# Reading a minibinder's interface with ferredoxin

The starting design is an 81-residue minibinder that meets its target, a ferredoxin, mainly through two helices. Nothing here is measured at the bench: the structures and the effect of every substitution are computed predictions.

Target sequence: MDPVYVILTSKPGVFRTEADQGAVDILETYDYAFYGRALAVYCIARLHGDTKLVVTEETPPYVVNRVPSKFLEKFASVEAARKELAHLTRFGSMESTLTLRPGAVAAEH

Starting binder: GLEFEFENVTAEELRAAGIYMLKQLFVYAGGFRVPRSDIRITIRESERGNQVVEFRFSDSIDPEVRKKFERIVRKQFRYHQ

Modelled complex:
Amino acid sequence: MDPVYVILTSKPGVFRTEADQGAVDILETYDYAFYGRALAVYCIARLHGDTKLVVTEETPPYVVNRVPSKFLEKFASVEAARKELAHLTRFGSMESTLTLRPGAVAAEH
Amino acid sequence: GLEFEFENVTAEELRAAGIYMLKQLFVYAGGFRVPRSDIRITIRESERGNQVVEFRFSDSIDPEVRKKFERIVRKQFRYHQ
Repeated sequence: MDPVYVILTSKPGVFRTEADQGAVDILETYDYAFYGRALAVYCIARLHGDTKLVVTEETPPYVVNRVPSKFLEKFASVEAARKELAHLTRFGSMESTLTLRPGAVAAEH
Repeated sequence: GLEFEFENVTAEELRAAGIYMLKQLFVYAGGFRVPRSDIRITIRESERGNQVVEFRFSDSIDPEVRKKFERIVRKQFRYHQ
């Protein structure tokens, strides 16, 4: 399988995760909420090759970490990534939601 | 604790990956209170010269949350084991 997909995690106001534009294509963006409170933003992206993620803290002292993409879990399809994201964010009967942002690109299979 | 050994990485790279995992775990905690001290990472060099990351989870973490954390870390870090 040639396409490789990854999940990128950010928490607005706390840290953001970015990659070089040529290294990934952002396909879908989800807002994660817990009991109505926004906690995170998840992106499902197509990874085109080895890269480093730039993880930037949004509070002082604004530390930047560069994370090799080899440490990211890889998915063979957008559907596999979506299923894993749902599992990661589910807490039994607790109220949590993943909301797809408008304008997301349709997933490949 | 959970240990993962990696070839061809620097201590700095593995530490950055470990820190990113911690950030993700605290997001996945949702509404559970998990003090930062309840999850510890350490980096060391193995006898082969590879880099090793260890995750230690406090017994005070809710057992179902800890089980979820361990599953996530193992699933995402088991490359190169």

On the binder's first helix, Tyr20 lies against target Thr17, Leu53, Val55 and Val67 and hydrogen-bonds to the backbone of target Thr9. Further along, Lys23 pairs with target Glu57, Val27 touches target Lys11 and Phe15, and Tyr28 rests on target Tyr42 and Leu88. In the following loop, Phe32 reaches target Phe91 and Met94.

From the second helix, Lys68 hydrogen-bonds to the target backbone at His87, Leu88 and Arg90, while Lys75 bridges target Glu73 and Glu84. Binder residues Phe6, Val9, Leu14, Ala17 and Phe77 gather around target Phe71.

Each variant is built on the best design so far, which we call the parent. Substitutions always refer to the binder.

## 1. Ala17Ile

If Ala17Ile were made, binding would probably be compromised. The isoleucine keeps alanine's contact with target Phe71 and adds target Val67, but its neighbours rearrange: binder Phe6 leaves Phe71, and binder Glu13 trades its salt bridge with target Lys52 for one with Lys70. The branched side chain may crowd an already fitted cluster. We keep alanine.

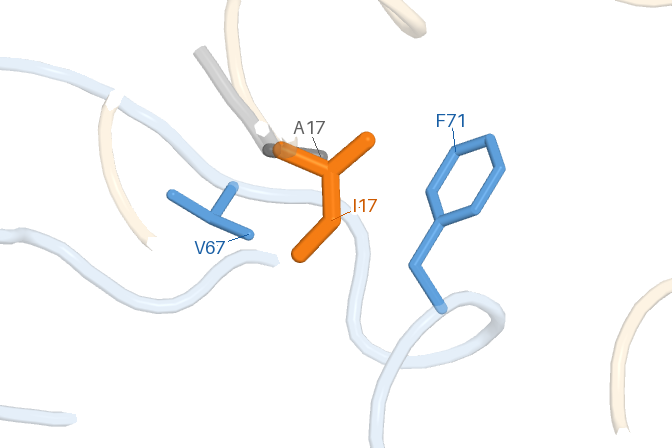
Ala17Ile beside target Val67 and Phe71, with the old side chain in gray, the new one in orange and target residues in blue. Dashes in these pictures mark polar contacts in a single prediction; the text counts only contacts that most of the models share.

## 2. Tyr79Trp

Next to the parent, the Tyr79Trp variant is predicted to bind about equally well. The loop tyrosine only grazes target Lys70 and Lys74, and tryptophan makes similarly glancing contact with target Leu72 and Lys74. The larger ring apparently finds little to settle against, and tyrosine stays.

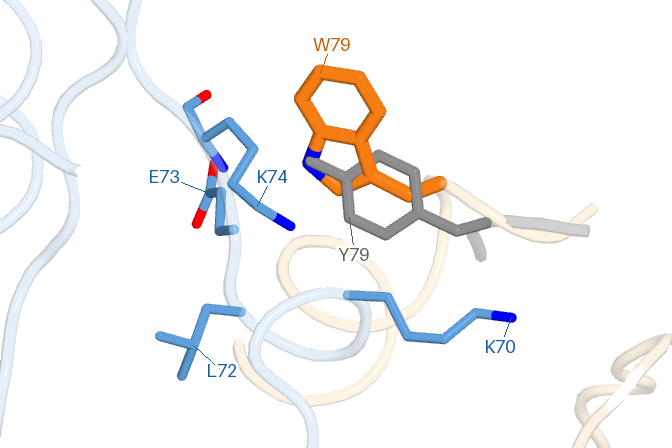
Tyr79Trp near target Lys70, Leu72, Glu73 and Lys74.

## 3. Tyr20Arg

Once Tyr20Arg is introduced, the modelled interaction weakens. Arginine touches target Val67 and Leu72, but gives up tyrosine's packing against target Thr17, Leu53 and Val55 and its hydrogen bond to the Thr9 backbone. A flexible, charged side chain is probably a poor substitute for a ring on this largely nonpolar surface. The parent stands.

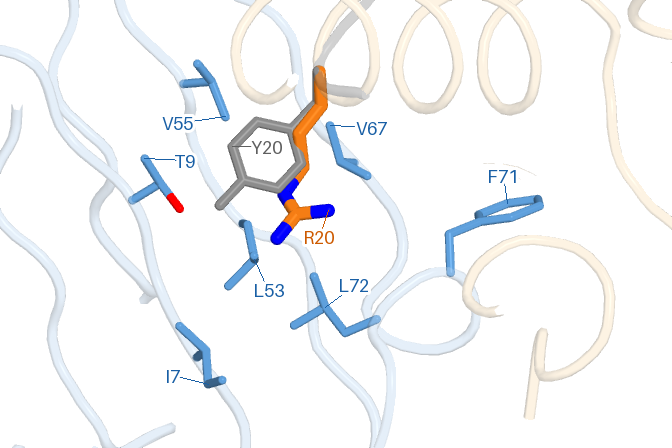
Tyr20Arg among target Thr9, Leu53, Val55, Val67 and Leu72.

## 4. Ala16Gly and Tyr20Phe

With Ala16Gly and Tyr20Phe, predicted binding weakens. Phenylalanine still covers target Thr17, Val55 and Val67, but loses Leu53 and the bond to the Thr9 backbone. Binder position 16 only brushes target Asn65 and Val67 either way, though glycine tends to destabilize a helix. This pair alone cannot tell us where the cost lies, and neither substitution is kept.

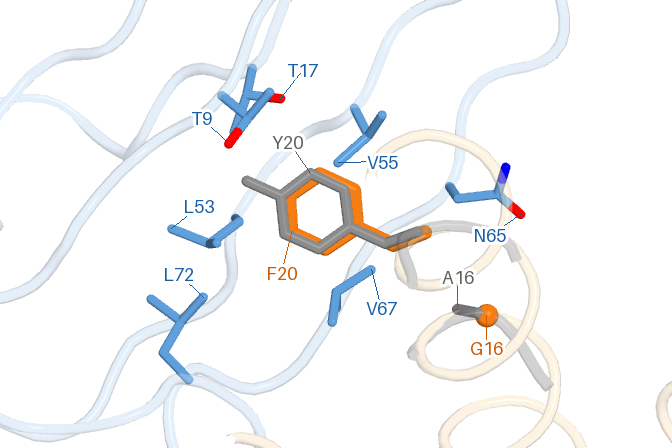
Tyr20Phe and Ala16Gly with target Thr9, Thr17, Leu53, Val55, Asn65 and Val67.

## 5. Ile72Val

If Ile72Val were made, binding would probably be much the same. Valine is a carbon shorter and nearly loses the contact isoleucine makes with target Leu88. Elsewhere, binder Ala16 picks up target Val67 and binder Val27 picks up target Ala40. Either these compensate or the original contact contributes little. Isoleucine remains.

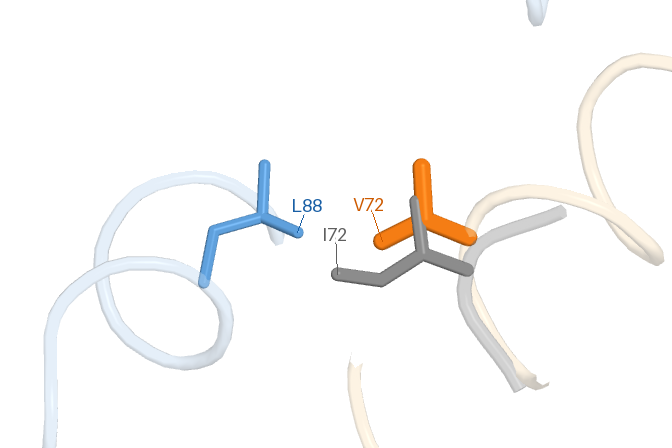
Ile72Val opposite target Leu88.

## 6. Lys75Arg

Compared with the parent, the Lys75Arg variant is expected to bind about as well. Arginine reproduces lysine's packing and salt bridges with target Glu73 and Glu84, although binder Lys68 no longer leans on target Leu88. The acidic pair seems content with either cation. The substitution is not carried into the next variant.

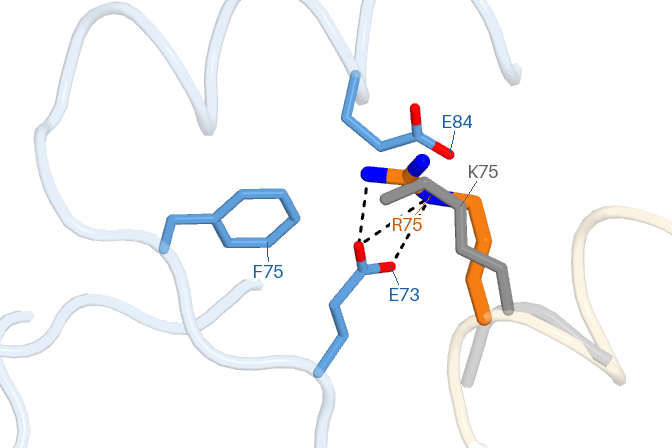
Lys75Arg with target Glu73, Phe75 and Glu84.

## 7. Tyr20Trp and Lys68Leu

Once Tyr20Trp and Lys68Leu are introduced, the predicted interaction weakens sharply. The binder can no longer be placed reliably, so there are no new contacts to read. Tryptophan may be too bulky for tyrosine's site, and a leucine side chain cannot make lysine's hydrogen bonds to the target backbone. Either or both could be responsible, and both are dropped.

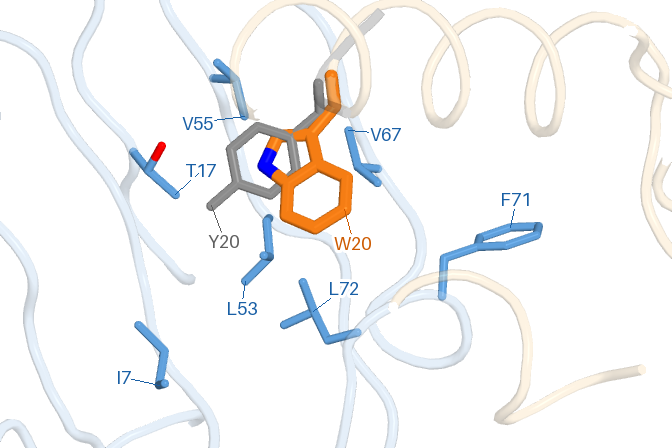
Tyr20Trp with target Ile7, Thr17, Leu53, Val55 and Val67.

## 8. Ser60Ala

With Ser60Ala, computed binding holds steady. This loop position makes no lasting contact with the target as either residue, so removing the hydroxyl presumably goes unnoticed at the interface. Serine stays.

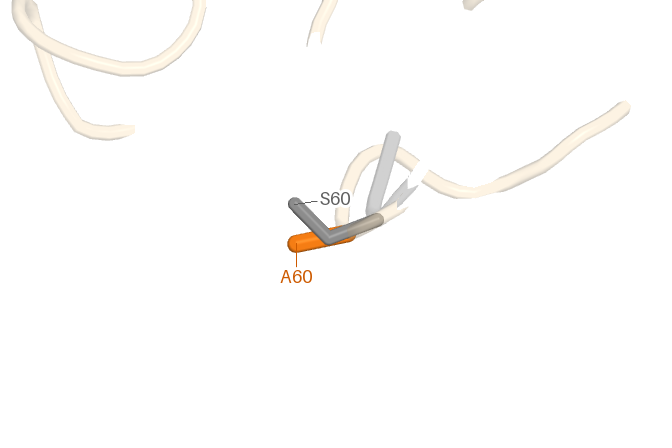
Ser60Ala, with no target residue close enough to draw.

## 9. Tyr28Ile

If Tyr28Ile were made, binding would probably improve. Isoleucine keeps the contact with target Leu88 and exchanges target Tyr42 for Phe91. Binder Phe32 also gains target Phe34, while binder Ala16 and Val27 reach target Val67 and Ala40, respectively. A compact aliphatic side chain may fit this hydrophobic patch better and let the first helix settle. This variant becomes the parent.

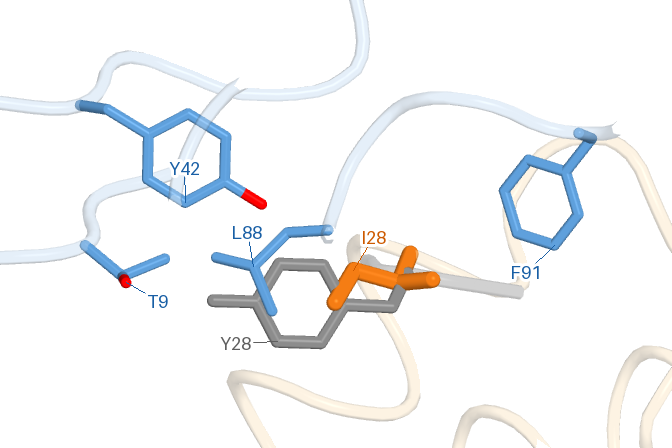
Tyr28Ile among target Thr9, Tyr42, Leu88 and Phe91.

## 10. Phe32Lys and Lys68Arg

Next to the parent, the variant with Phe32Lys and Lys68Arg is predicted to bind worse. Lysine at 32 retains target Phe91 but loses Phe34 and Met94, nonpolar partners better suited to a ring. Arginine at 68 still bonds to the target backbone at Leu88 and Arg90, but loses the bond to His87 and the packing against Leu88. Both losses are plausible causes, and we keep neither substitution.

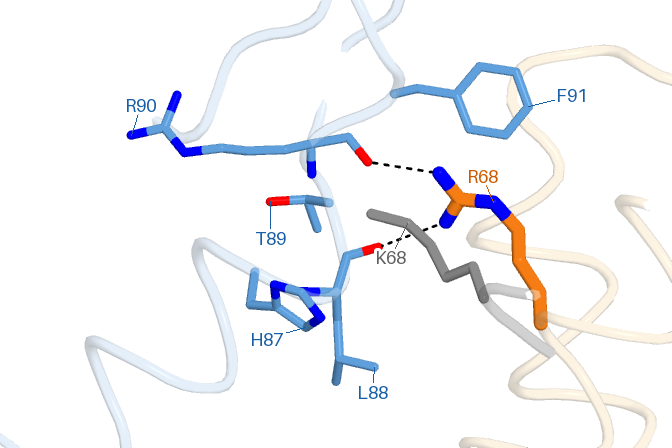
Lys68Arg beside target His87, Leu88, Thr89, Arg90 and Phe91.

## 11. Val27Ala and Lys75Arg

Once Val27Ala and Lys75Arg are introduced, the modelled interaction strengthens. In the parent, valine presses on target Thr9, Lys11, Phe15 and Ala40, whereas alanine merely skims that region. Arginine preserves the salt bridges to target Glu73 and Glu84.

Lys75Arg alone is neutral in variant 6, which points toward Val27Ala, although the parent has since changed. The contacts do not readily explain the gain; perhaps a smaller residue with a stronger helical preference lets the helix seat more comfortably. Both substitutions pass into the new parent.

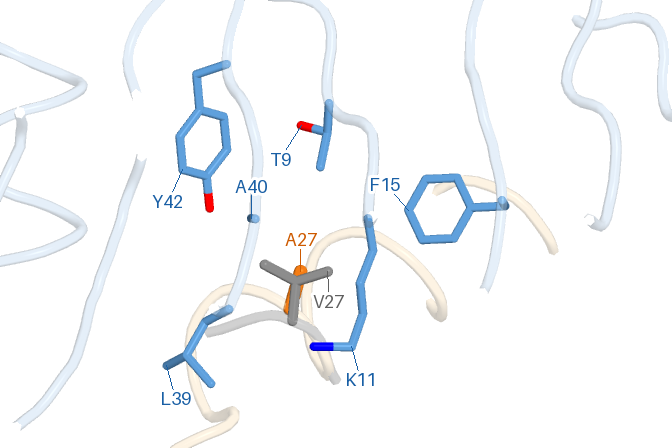
Val27Ala facing target Thr9, Lys11, Phe15, Leu39, Ala40 and Tyr42.

## 12. Asp62Pro

With Asp62Pro, predicted binding is essentially unchanged. Neither residue engages the target consistently, and the loop appears to tolerate both the lost charge and proline's restricted backbone. Aspartate is retained.

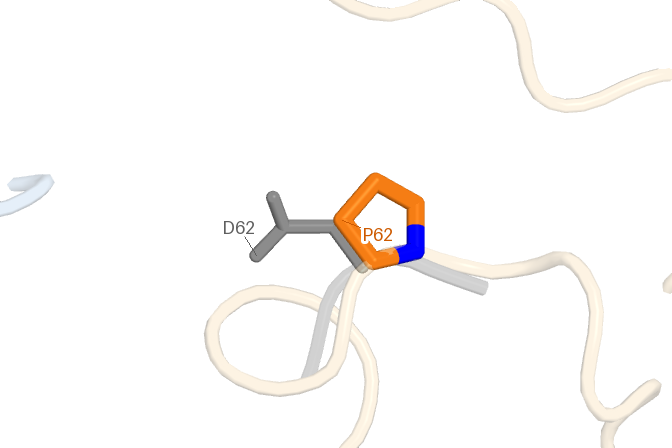
Asp62Pro, with no target residue near enough to show.

## 13. Val9Asp and Gly31Tyr

If Val9Asp and Gly31Tyr were made, binding would probably be unaffected. Aspartate stays against target Phe71 and adds a salt bridge to target Lys70. Tyrosine lies against target Phe34, Tyr35 and Met94, where glycine offered almost nothing. However, binder Phe6 loses target Phe71, and that loss or the cost of desolvating a charge may offset the additions. The parent is unchanged.

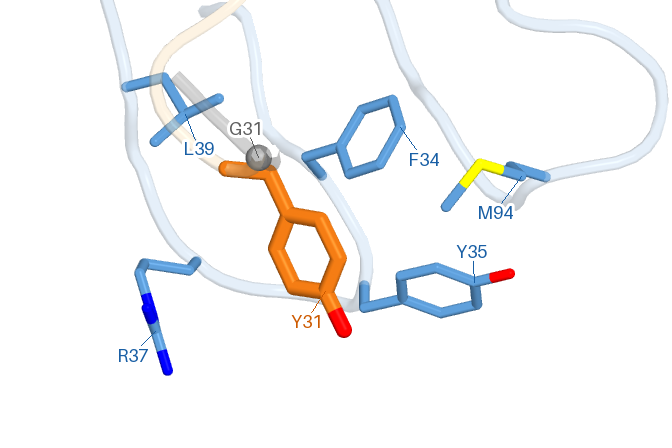
Gly31Tyr near target Phe34, Tyr35, Arg37, Leu39 and Met94.

## 14. Tyr20Phe and Glu64Asp

Set beside the parent, the variant with Tyr20Phe and Glu64Asp is computed to bind about equally well. Phenylalanine loses the hydrogen bond to target Thr9 but this time keeps all the ring's packing, including target Leu53. The shorter aspartate largely withdraws from target Phe91 and gives up glutamate's bond to the backbone of target Gly92.

The ring at 20 thus seems to matter more than its hydroxyl, and the setback in variant 4 may reflect the glycine or the different parent. Neither substitution is adopted.

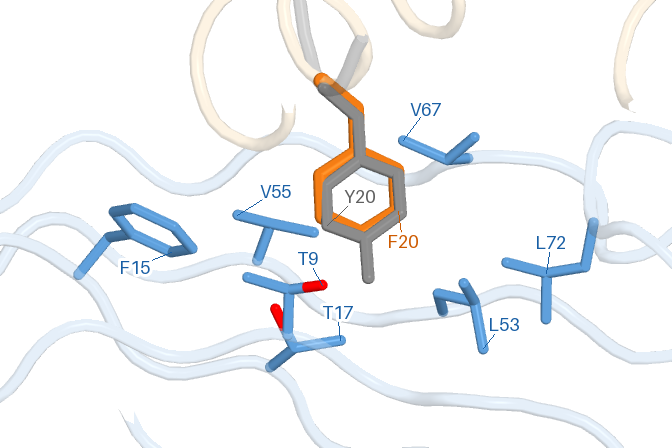
Tyr20Phe among target Thr9, Thr17, Leu53, Val55 and Val67.

## 15. Gln76Asn

Once Gln76Asn is introduced, the predicted interaction persists much as before. Glutamine rests on target Glu73, whereas asparagine bonds to that residue's backbone and touches target Leu72. Meanwhile the backbone of binder Ala16 loses a hydrogen bond to target Asn65. It looks like an even trade, and glutamine stays.

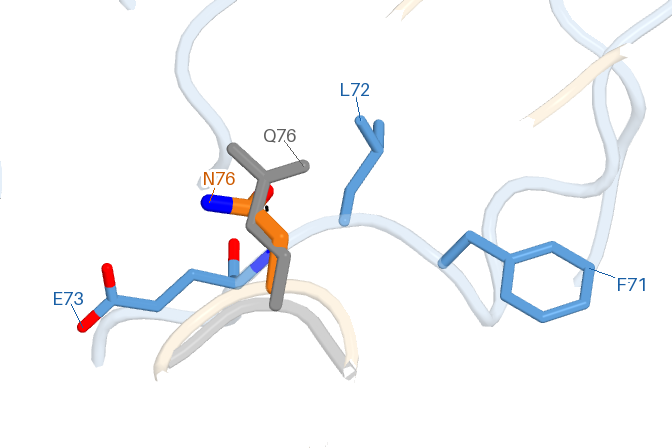
Gln76Asn alongside target Phe71, Leu72 and Glu73.

## 16. Gly31Trp and Arg75Asn

With Gly31Trp and Arg75Asn, modelled binding holds steady. Tryptophan gains packing against target Phe34 and Tyr35. Asparagine hydrogen-bonds to target Glu73 but forfeits the salt bridges to Glu73 and Glu84, and binder Arg33 comes close to the like-charged target Arg37. Gains and losses may cancel, or both positions may count for little. Neither substitution goes forward.

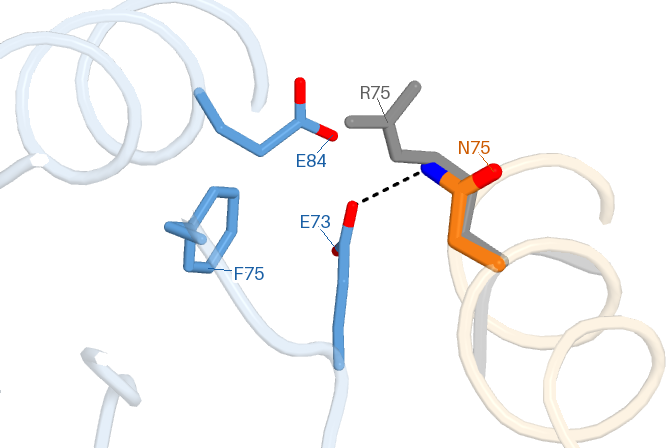
Arg75Asn with target Glu73, Phe75 and Glu84.

## 17. Glu13Leu and Ala17Ile

If Glu13Leu and Ala17Ile were made, binding would probably suffer. Leucine keeps glutamate's contact with target Pro68, and both new side chains touch target Phe71, but binder Val9 and Leu14 lose their hold on that ring. As in variant 1, isoleucine at 17 comes with a disturbed cluster, which suggests crowding, though the leucine may share the blame. The parent stands.

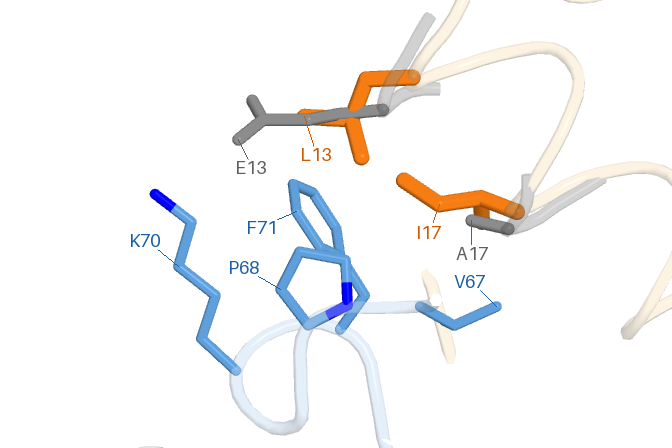
Glu13Leu and Ala17Ile around target Val67, Pro68, Lys70 and Phe71.

## 18. His80Asn

Next to the parent, the His80Asn variant is expected to bind equally well. Both side chains lie against target Lys70 and Phe71 and hydrogen-bond to their backbone, so an amide seems able to do the imidazole's job. Histidine is kept.

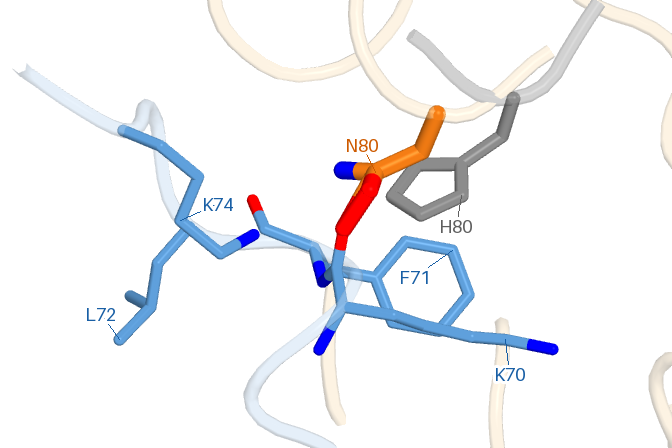
His80Asn near target Lys70, Phe71, Leu72 and Lys74.

## The resulting design

The best design is variant 11, which carries Val27Ala, Tyr28Ile and Lys75Arg and is predicted to bind far better than the start, with a confidently modelled interface.

Final binder: GLEFEFENVTAEELRAAGIYMLKQLFAIAGGFRVPRSDIRITIRESERGNQVVEFRFSDSIDPEVRKKFERIVRRQFRYHQ

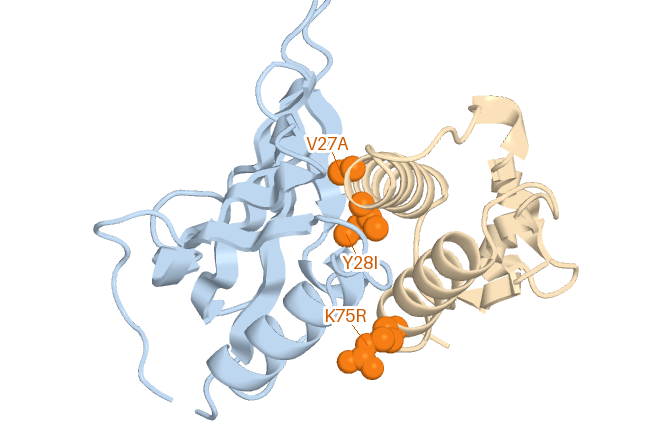
The final complex, with the target in pale blue, the binder in pale orange and the side chains that differ from the start as orange spheres.

## What this target wants from a binder

On the first helix, the predictions favor a tyrosine-sized aromatic ring at position 20, covering target Thr17, Leu53, Val55 and Val67, and they disfavor arginine there. They also favor compact nonpolar residues nearby: isoleucine at 28 against target Leu88 and Phe91, probably alanine at 27, and alanine at 17, where extra bulk appears to disrupt the hydrophobic cluster around target Phe71.

Around target Phe91, the favored arrangement has phenylalanine at binder position 32 and lysine at 68 bonding to the target backbone, though the evidence for each comes only from paired substitutions. Lysine or arginine at 75 complements target Glu73 and Glu84, without the charge being shown to be essential, and histidine or asparagine serves at 80.

Glycine at 16 and tryptophan at 20 deserve caution, since each belongs to a pair predicted to bind worse. The changes tried at peripheral positions 60, 62 and 79 make little computed difference, as do the pairs that put a large ring at 31. Overall, the predictions favor a comfortable fit of the first helix over simply adding bulk or contacts.